# Mutating a nanobody against a DUF4412 domain-containing protein

How does a binder cover greasy side chains without stranding the charges beside them? This site on a DUF4412 domain-containing protein from Planctomycetia posed that problem, with a helical face of mixed hydrophobic and charged residues next to strands and a loop rich in serine and aspartate. All structures and binding effects here are model predictions, not experimental findings.

Target sequence: MPLKAPTLLLLLASPVCAAGSYKEAPQEVELTINGEKHLLMEGQASRIEVNGRAVSARVVRRPASTLKVDRFTFTYPSSFSLLKSQDGGDSSASWMLKGKKCQLTIHRKDKSTTLEFLTEHMSEFYKGISDVKRVREKSVSLTCGSRTVKGVRFLMDTKREGTNYQDYFQLPVKSERYNYFLVVHAKPGDTEADQAKDMLASTLQ

Starting nanobody: DVQLQESGGGLVQAGGSLRLSCAASGSKIEDFNVGWWRQAPGKEREFVARIYILGYKELADSVKGRFTISIDSAENTLALQMNRLKPEDTAVYYCFAYSRKKYWGQGTQVTVSS

Predicted starting complex, target first:
Amino acid sequence: MPLKAPTLLLLLASPVCAAGSYKEAPQEVELTINGEKHLLMEGQASRIEVNGRAVSARVVRRPASTLKVDRFTFTYPSSFSLLKSQDGGDSSASWMLKGKKCQLTIHRKDKSTTLEFLTEHMSEFYKGISDVKRVREKSVSLTCGSRTVKGVRFLMDTKREGTNYQDYFQLPVKSERYNYFLVVHAKPGDTEADQAKDMLASTLQ
Amino acid sequence: DVQLQESGGGLVQAGGSLRLSCAASGSKIEDFNVGWWRQAPGKEREFVARIYILGYKELADSVKGRFTISIDSAENTLALQMNRLKPEDTAVYYCFAYSRKKYWGQGTQVTVSS
């Protein structure tokens, strides 16, 4: 009696992009099984040969990805690309998550760095950008489990690109050596940015 | 506290290039807002370039496109790459760091001959 070909469903984590590449459409994926390489189109069932047997395989992106920052793990939407962390030596580092129209960056700084220091000159800095017509500073909040984290929003009216914002938060994580900050760049009403903030914040419980 | 020491100044002909370096000790330079000011004879000190603690860069209009500012975290140094130098760039260049206090280097002379 002939055996039916087995079906293999493969799940992959979202790719980590080192050079700022952003993927919006299905991509060709190279999968290695037992030293053999197979080319698959993301999201489509493909027949491949594994150990002489035909199998059906499908590669899908998970809806969420994880990012490890020192001892902490953050969750972010799979549609975001992780750009290479900058080398900040012993005390500083950053991890940038790039969406279609938004960017979230986690910054590690020395324990002496405060949110107030990070933000005290930024209104004047943004006003100095030639495309920027007006800067407004507002309070903003991020819900991290049972905690509400207050932050600073800079709203920028621009000549060419409409209104956008930069949000600054100190993340409520415990570390003896470091403080961690989240900076969000997006347009008001950007649901992608809102989802990413919520997903990242939900892992800080 | 941080101590700052500039180097790399000197005499150069117009159109030439120089690279200034500022070595920091006592603290990590990446934990400060850092930059360069300059002072020409008979003039007030003027802003040249700055890197904010989160990496945003700002250059004076007079040097945009000619000067580049950078940090080397491994060497704990701030650099100013100066290209297409003009006689009006002649000045003493000061390294600057700011957190709660302002810290200045002693300055390095840059002279651009016509």
């Amino acid at each position: 009696m002939p055996l039916k070909a087995p079906t293999l469903l493969l799940l992959l984590a979202s790719p980590v992009c080192a050079a700022g590449s952003y993927k919006e459409a299905p991509q060709e994926v190279e999968l290695t099984i037992n030293g053999e390489k197979h080319l698959l189109m993301e999201g489509q069932a493909s027949r491949i040969e594994v150990n002489g047997r035909a199998v059906s395989a499908r590669v899908v992106r998970r809806p969420a990805s994880t990012l490890k920052v020192d001892r902490f793990t953050f969750t972010y939407p799979s549609s975001f690309s992780l750009l290479k962390s900058q080398d900040g030596g012993d005390s500083s580092a950053s991890w940038m998550l790039k969406g279609k129209k938004c960017q979230l960056t986690i910054h590690r700084k020395d324990k002496s760095t405060t949110l107030e220091f990070l933000t005290e000159h930024m209104s004047e800095f943004y006003k100095g950008i030639s495309d920027v017509k007006r800067v407004r500073e507002k309070s903003v909040s991020l819900t991290c489990g049972s905690r509400t984290v207050k932050g600073v929003r800079f709203l920028m009216d621009t000549k060419r690109e409409g209104t956008n914002y930069q949000d600054y938060f100190q993340l409520p994580v415990k570390s003896e050596r470091y403080n961690y900050f989240l900076v969000v760049h997006a347009k008001p009403g950007d649901t992608e940015a809102d989802q990413a903030k919520d997903m990242l914040a939900s892992t800080l419980q | 506290d941080v101590q700052l020491q500039e180097s790399g100044g000197g005499l150069v002909q117009a159109g030439g290039s120089l690279r200034l370096s500022c070595a920091a000790s006592g603290s990590k330079i990446e934990d400060f807002n850092v930059g360069w000011w300059r002072q020409a004879p008979g003039k007030e000190r003027e802003f040249v370039a700055r890197i904010y603690i989160l990496g945003y860069k700002e250059l004076a209009d007079s040097v945009k496109g000619r000067f580049t500012i950078s940090i080397d975290s491994a060497e704990n140094t701030l650099a100013l790459q100066m290209n297409r130098l003009k006689p009006e760039d002649t000045a003493v260049y000061y390294c600057f760091a700011y957190s709660r206090k302002k810290y200045w280097g002693q300055g390095t002379q840059v002279t651009v001959s016509s």

Numbering is sequential along each chain, with no antibody scheme. Each candidate was compared with its parent sequence, the best design up to that point.

## Asp31Ser and Asn33Ser

With these CDR1 mutations, the nanobody was expected to be a weaker binder. Asp31 had hydrogen-bonded to the target's Ser91 and Ser92, and Asn33 had packed against its Phe117. The small serines only grazed the surface, and a new salt bridge from binder Arg50 to target Glu124 apparently could not compensate.

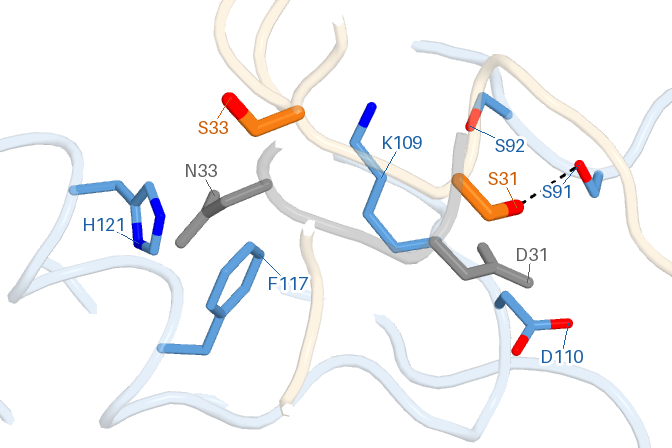
Asp31Ser and Asn33Ser near target Ser91, Ser92 and Phe117, with old side chains gray, new ones orange and target residues blue. Only one of the repeated predictions is pictured each time, with dashes for its possible hydrogen bonds; a bond that most other predictions lack is treated as absent in the text.

## Tyr56Asp and Ser99Gln

This pair was expected to make a stronger binder and entered the parent sequence. In CDR2, Asp56 kept tyrosine's contact with target Phe125 but lost Met122. In CDR3, the longer Gln99 packed against target Phe117, which serine had hardly reached. That contact may have outweighed the lost ring.

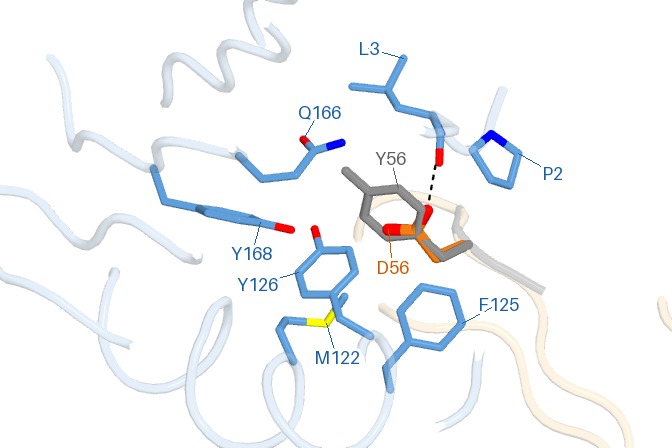
Tyr56Asp beside target Met122 and Phe125.

## Asp31Asn and Asn33Glu

A stronger binder was expected, and both mutations were carried forward. Neutral Asn31 gave up a hydrogen bond to target Ser91 but rested against Asp110 without aspartate's like charge. Glu33 traded target Phe117 for packing and a hydrogen bond with His121. Binder Lys28 also formed a salt bridge with target Asp90. Less repulsion and better polar pairing could both have helped.

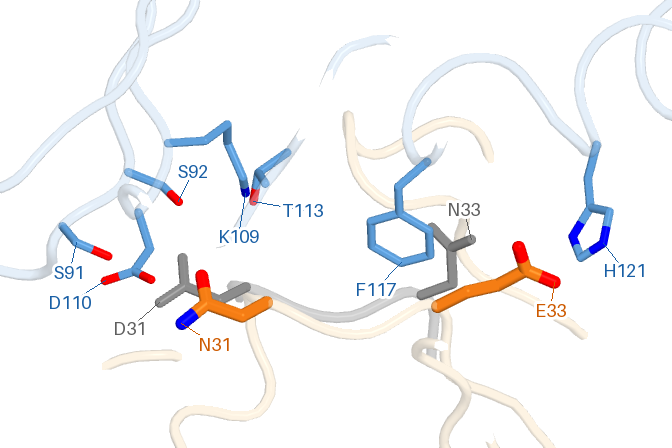
Asp31Asn and Asn33Glu with target Asp110, Phe117 and His121.

## Tyr52Arg and Ile53Asp

This CDR2 candidate was expected to be a much weaker binder and could not be placed reliably. Tyr52 had covered the target's His121, Met122 and Phe125, while Ile53 had packed against its Lys109, Phe117 and Leu118. Charges probably suited this largely hydrophobic patch poorly.

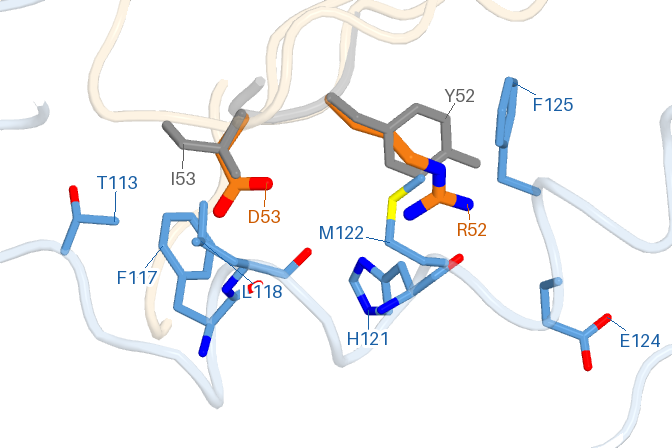
Tyr52Arg and Ile53Asp laid onto the parent's pose near target Phe117, Leu118 and Phe125.

## Asn31Pro and Ile53Arg

The expectation was a far weaker binder, with no dependable binding geometry. Arginine put a charge where Ile53 had met target Leu118 and Lys109, the latter itself positive. Proline may have distorted CDR1 where Asn31 had touched target Asp110.

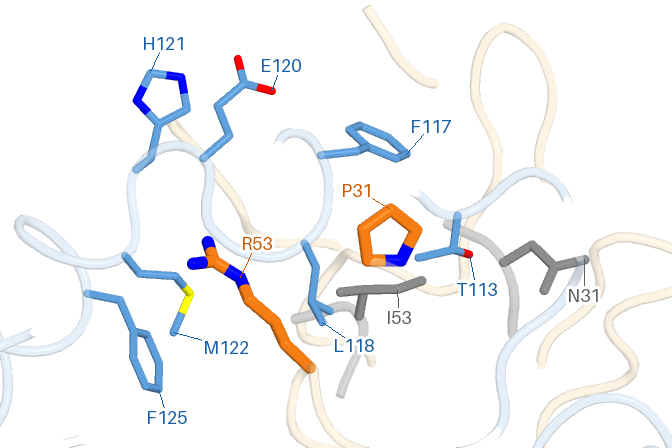
Asn31Pro and Ile53Arg, with target Phe117 and Leu118 drawn.

## Glu33Ser and Asp56Tyr

Together these were expected to give a much weaker binder. Ser33 still touched target His121 but lacked glutamate's hydrogen bond. Tyr56 added target Ala5 and Met122 to its Phe125 contact, yet the nanobody shifted, and binder Tyr52 lost Met122. The missing bond may have helped hold the orientation.

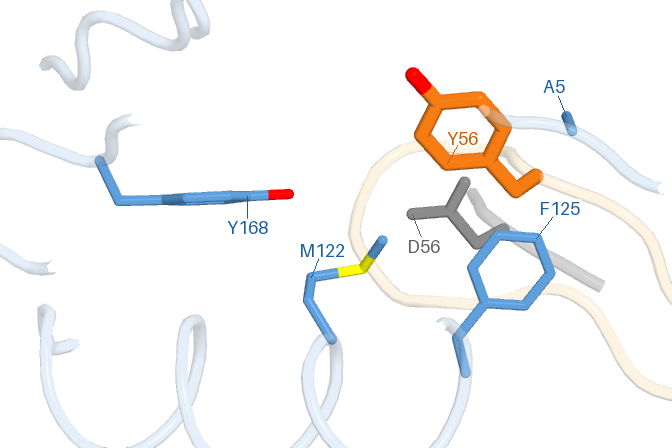
Asp56Tyr with target Ala5, Met122 and Phe125.

## Tyr52Pro and Tyr98Asn

Replacing both tyrosines left what was expected to be a far weaker binder, its position uncertain. Besides Tyr52's helix contacts, the parent had CDR3 Tyr98 lying across target Phe117, Glu120 and His121 and hydrogen-bonding to Glu120. The smaller replacements presumably could not cover that surface.

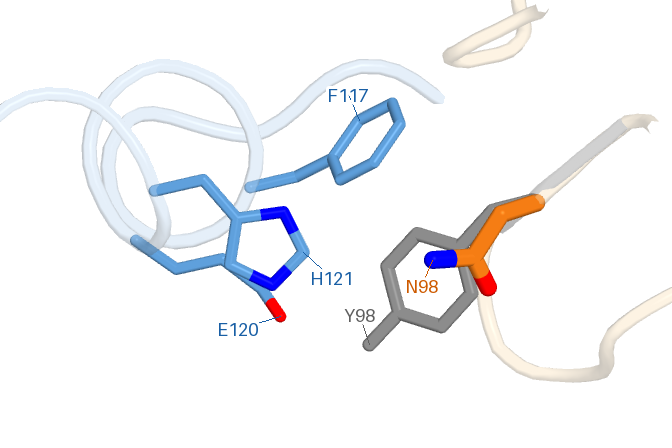
Tyr98Asn overlaid on the parent's pose beside target Phe117, Glu120 and His121.

## Tyr52Phe and Leu54Tyr

Here a much weaker binder was expected, and no trustworthy complex emerged. Leu54 had nestled among the target's His107, Lys109, Leu118 and Tyr168, where tyrosine may have been too bulky. Phe52 kept the ring that had lain on the helix, although the lost hydroxyl could also have mattered.

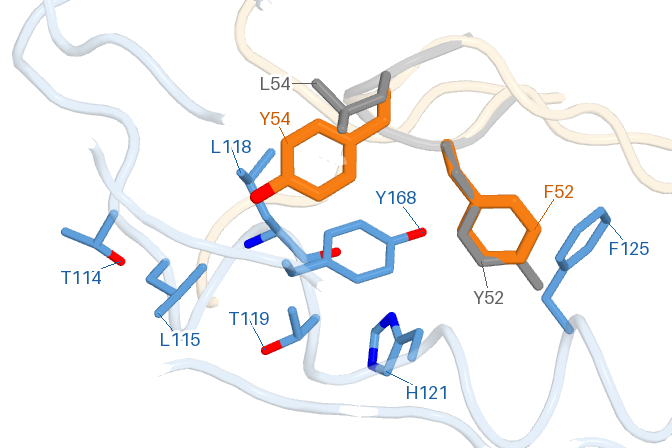
Tyr52Phe and Leu54Tyr superimposed on the parent's pose near target Leu118, Phe125 and Tyr168.

## Phe32Tyr and Tyr98Arg

The candidate was expected to be a weaker binder. Arg98 made a salt bridge with target Glu120 and a hydrogen bond to His121, but lost tyrosine's packing. In CDR1, Tyr32 lost phenylalanine's faint touch on target Phe117. Charge pairing seemingly did not repay the lost surface contact.

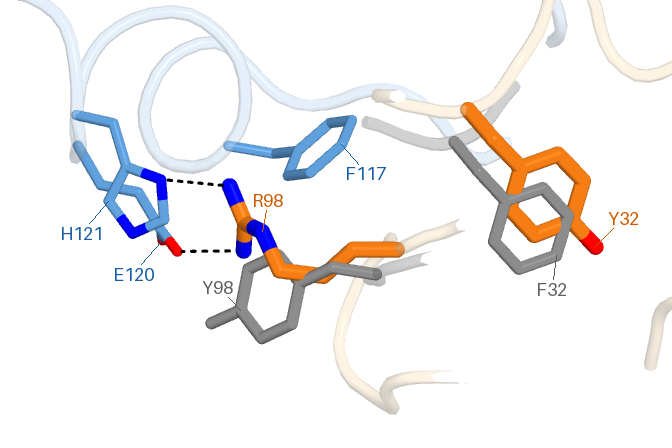
Phe32Tyr and Tyr98Arg with target Phe117, Glu120 and His121.

## Asn31Trp and Glu58Asp

These mutations were expected to produce a far weaker binder. Trp31 still touched target Asp110, and CDR2 Asp58 still touched Phe125. However, binder Glu30 lost hydrogen bonds to target Ser91 and Lys109, suggesting that the large indole disturbed its neighbor.

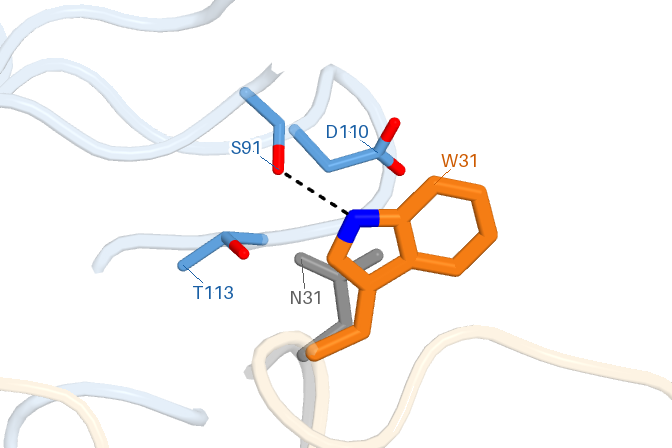
Asn31Trp near target Ser91, Asp110 and Thr113.

## Phe32Ile and Asp56Ser

A weaker binder was expected from this pair. Ser56 met target Phe125 as aspartate had, while Ile32 lost the marginal Phe117 contact. Other contacts were gained, so the interface did not explain the result. Phe32 may have supported the shape of CDR1.

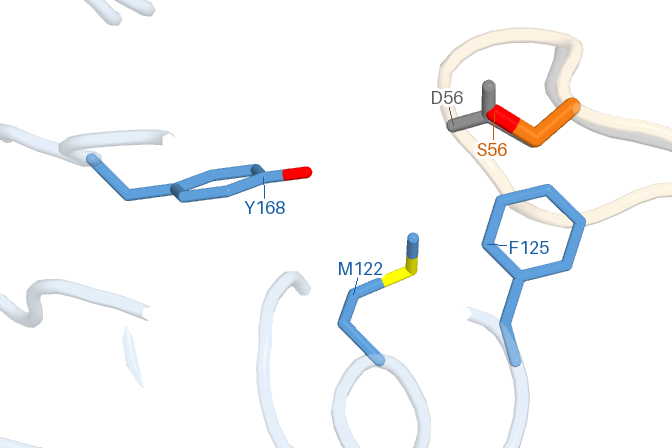
Asp56Ser beside target Met122, Phe125 and Tyr168.

## Lys28Glu and Lys57Glu

With both charges reversed, the design was expected to be a weaker binder. In CDR1, Lys28's salt bridge with target Asp90 became a likely repulsion, although Glu28 hydrogen-bonded to target Ser91 while binder Glu30 lost such a bond. CDR2 position 57 stayed peripheral.

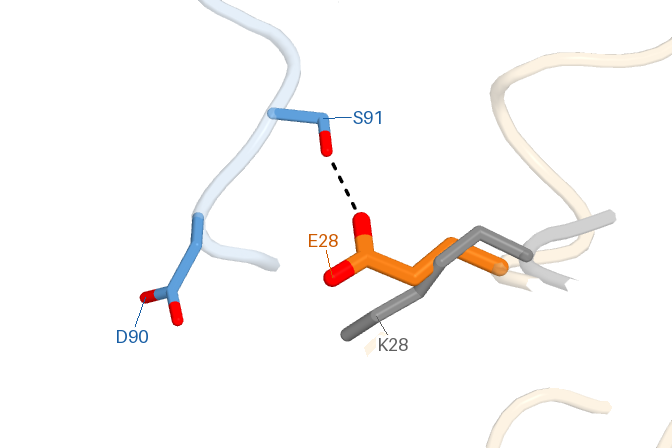
Lys28Glu with target Asp90 and Ser91.

## Asp56Tyr and Glu58Lys

This candidate was expected to be a stronger binder and became the parent sequence. Tyr56 covered target Met122 as well as Phe125, while Lys58 lost glutamate's Phe125 contact. Binder Glu33 reached target Phe117 and Gln99 hydrogen-bonded to Ser112, though the bridge to Asp90 disappeared. Since Asp56Tyr had fared badly alongside Glu33Ser, the accompanying mutation evidently mattered.

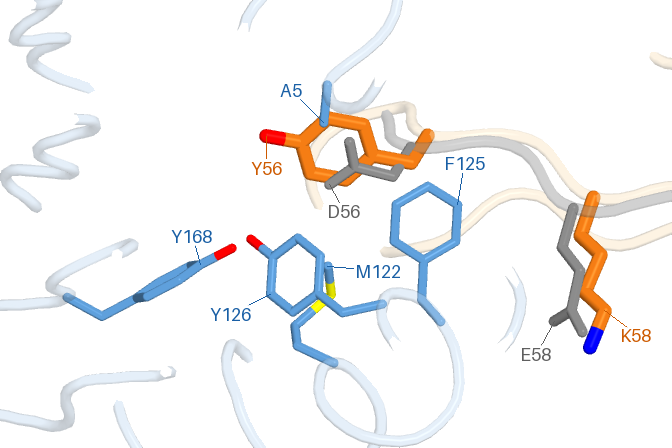
Asp56Tyr and Glu58Lys near target Met122 and Phe125.

## Tyr52Ser and Lys57Met

A much weaker binder was the expectation. Ser52 held none of tyrosine's contacts with target His121, Met122 and Phe125, whereas Met57, like lysine, only brushed Phe125. The missing ring was the likelier cause.

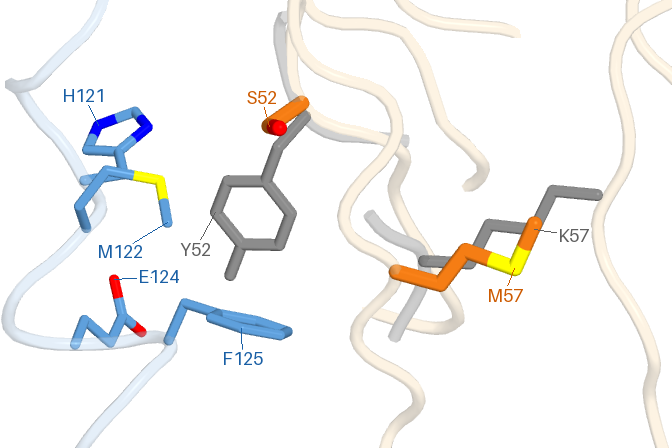
Tyr52Ser and Lys57Met with target His121, Met122 and Phe125.

## Glu30Gln and Gln99Leu

These were expected to yield a weaker binder. Gln30 kept a hydrogen bond to target Ser91 but lost glutamate's bond to its backbone. Leu99 still packed against target Phe117 but could not hydrogen-bond to Ser112. Either polar loss could have contributed.

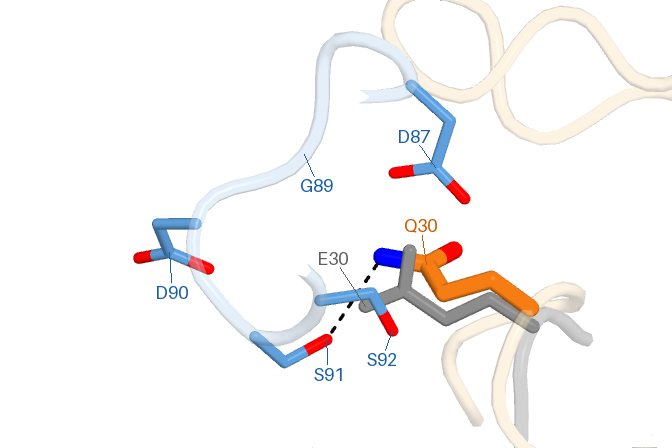
Glu30Gln beside target Asp90, Ser91 and Ser92.

## Phe32Asp and Lys57Thr

The resulting nanobody was expected to be a weaker binder. Thr57 skimmed target Phe125 as lysine had. Asp32 lost the light contact with target Phe117, and binder Glu33 lost Phe117 too, consistent with Phe32 supporting its loop.

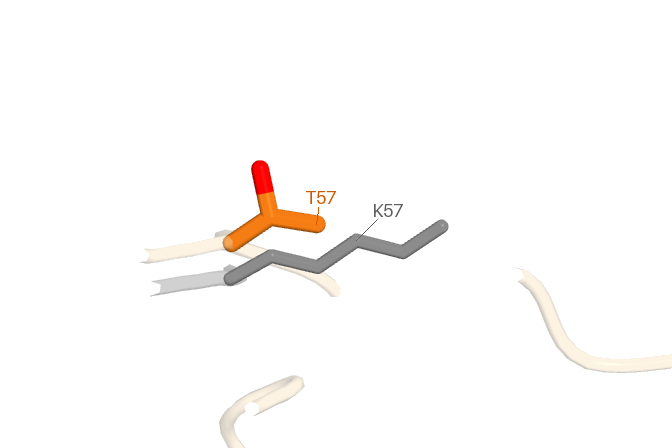
Close-up of Lys57Thr, with no target residue near enough to draw.

## What the predictions favor

The best design came from the Asp56Tyr and Glu58Lys candidate and was expected to be a far stronger binder than the start, with a confidently modelled interface. It carried Asp31Asn, Asn33Glu, Glu58Lys and Ser99Gln, with tyrosine restored at position 56.

Final nanobody: DVQLQESGGGLVQAGGSLRLSCAASGSKIENFEVGWWRQAPGKEREFVARIYILGYKKLADSVKGRFTISIDSAENTLALQMNRLKPEDTAVYYCFAYQRKKYWGQGTQVTVSS

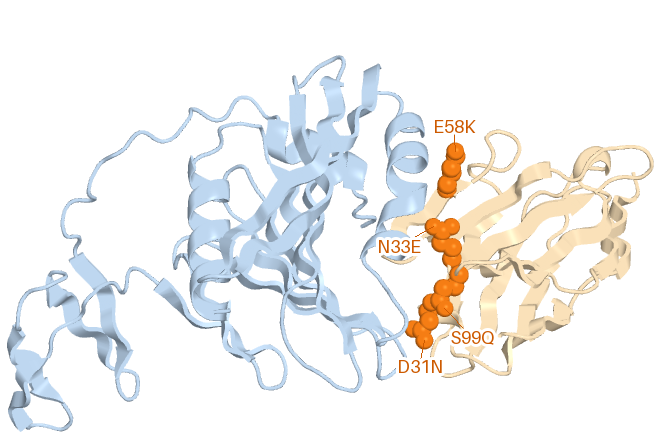
The final complex, with the target pale blue, the binder pale orange and side chains differing from the start as orange spheres.

Because mutations came in pairs, individual preferences remain inferences. The predictions favor broad hydrophobic cover of the target's helical face: binder Tyr52 and Tyr56 over Met122 and Phe125, Ile53 and Leu54 against Leu118, and Tyr98 over Phe117, with its hydroxyl available to Glu120.

Around that core, they favor polar side chains with enough reach: binder Glu33 to target His121, Glu30 to Ser91, Gln99 to Ser112, and Arg50 to Glu124. Position 31 appears to suit a modest, neutral amide beside target Asp110.

They disfavor charge at binder position 53, extra bulk at 31 or 54, acids facing target Asp90 or Asp110, and replacing Tyr52, Tyr98 or even the scarcely contacting Phe32.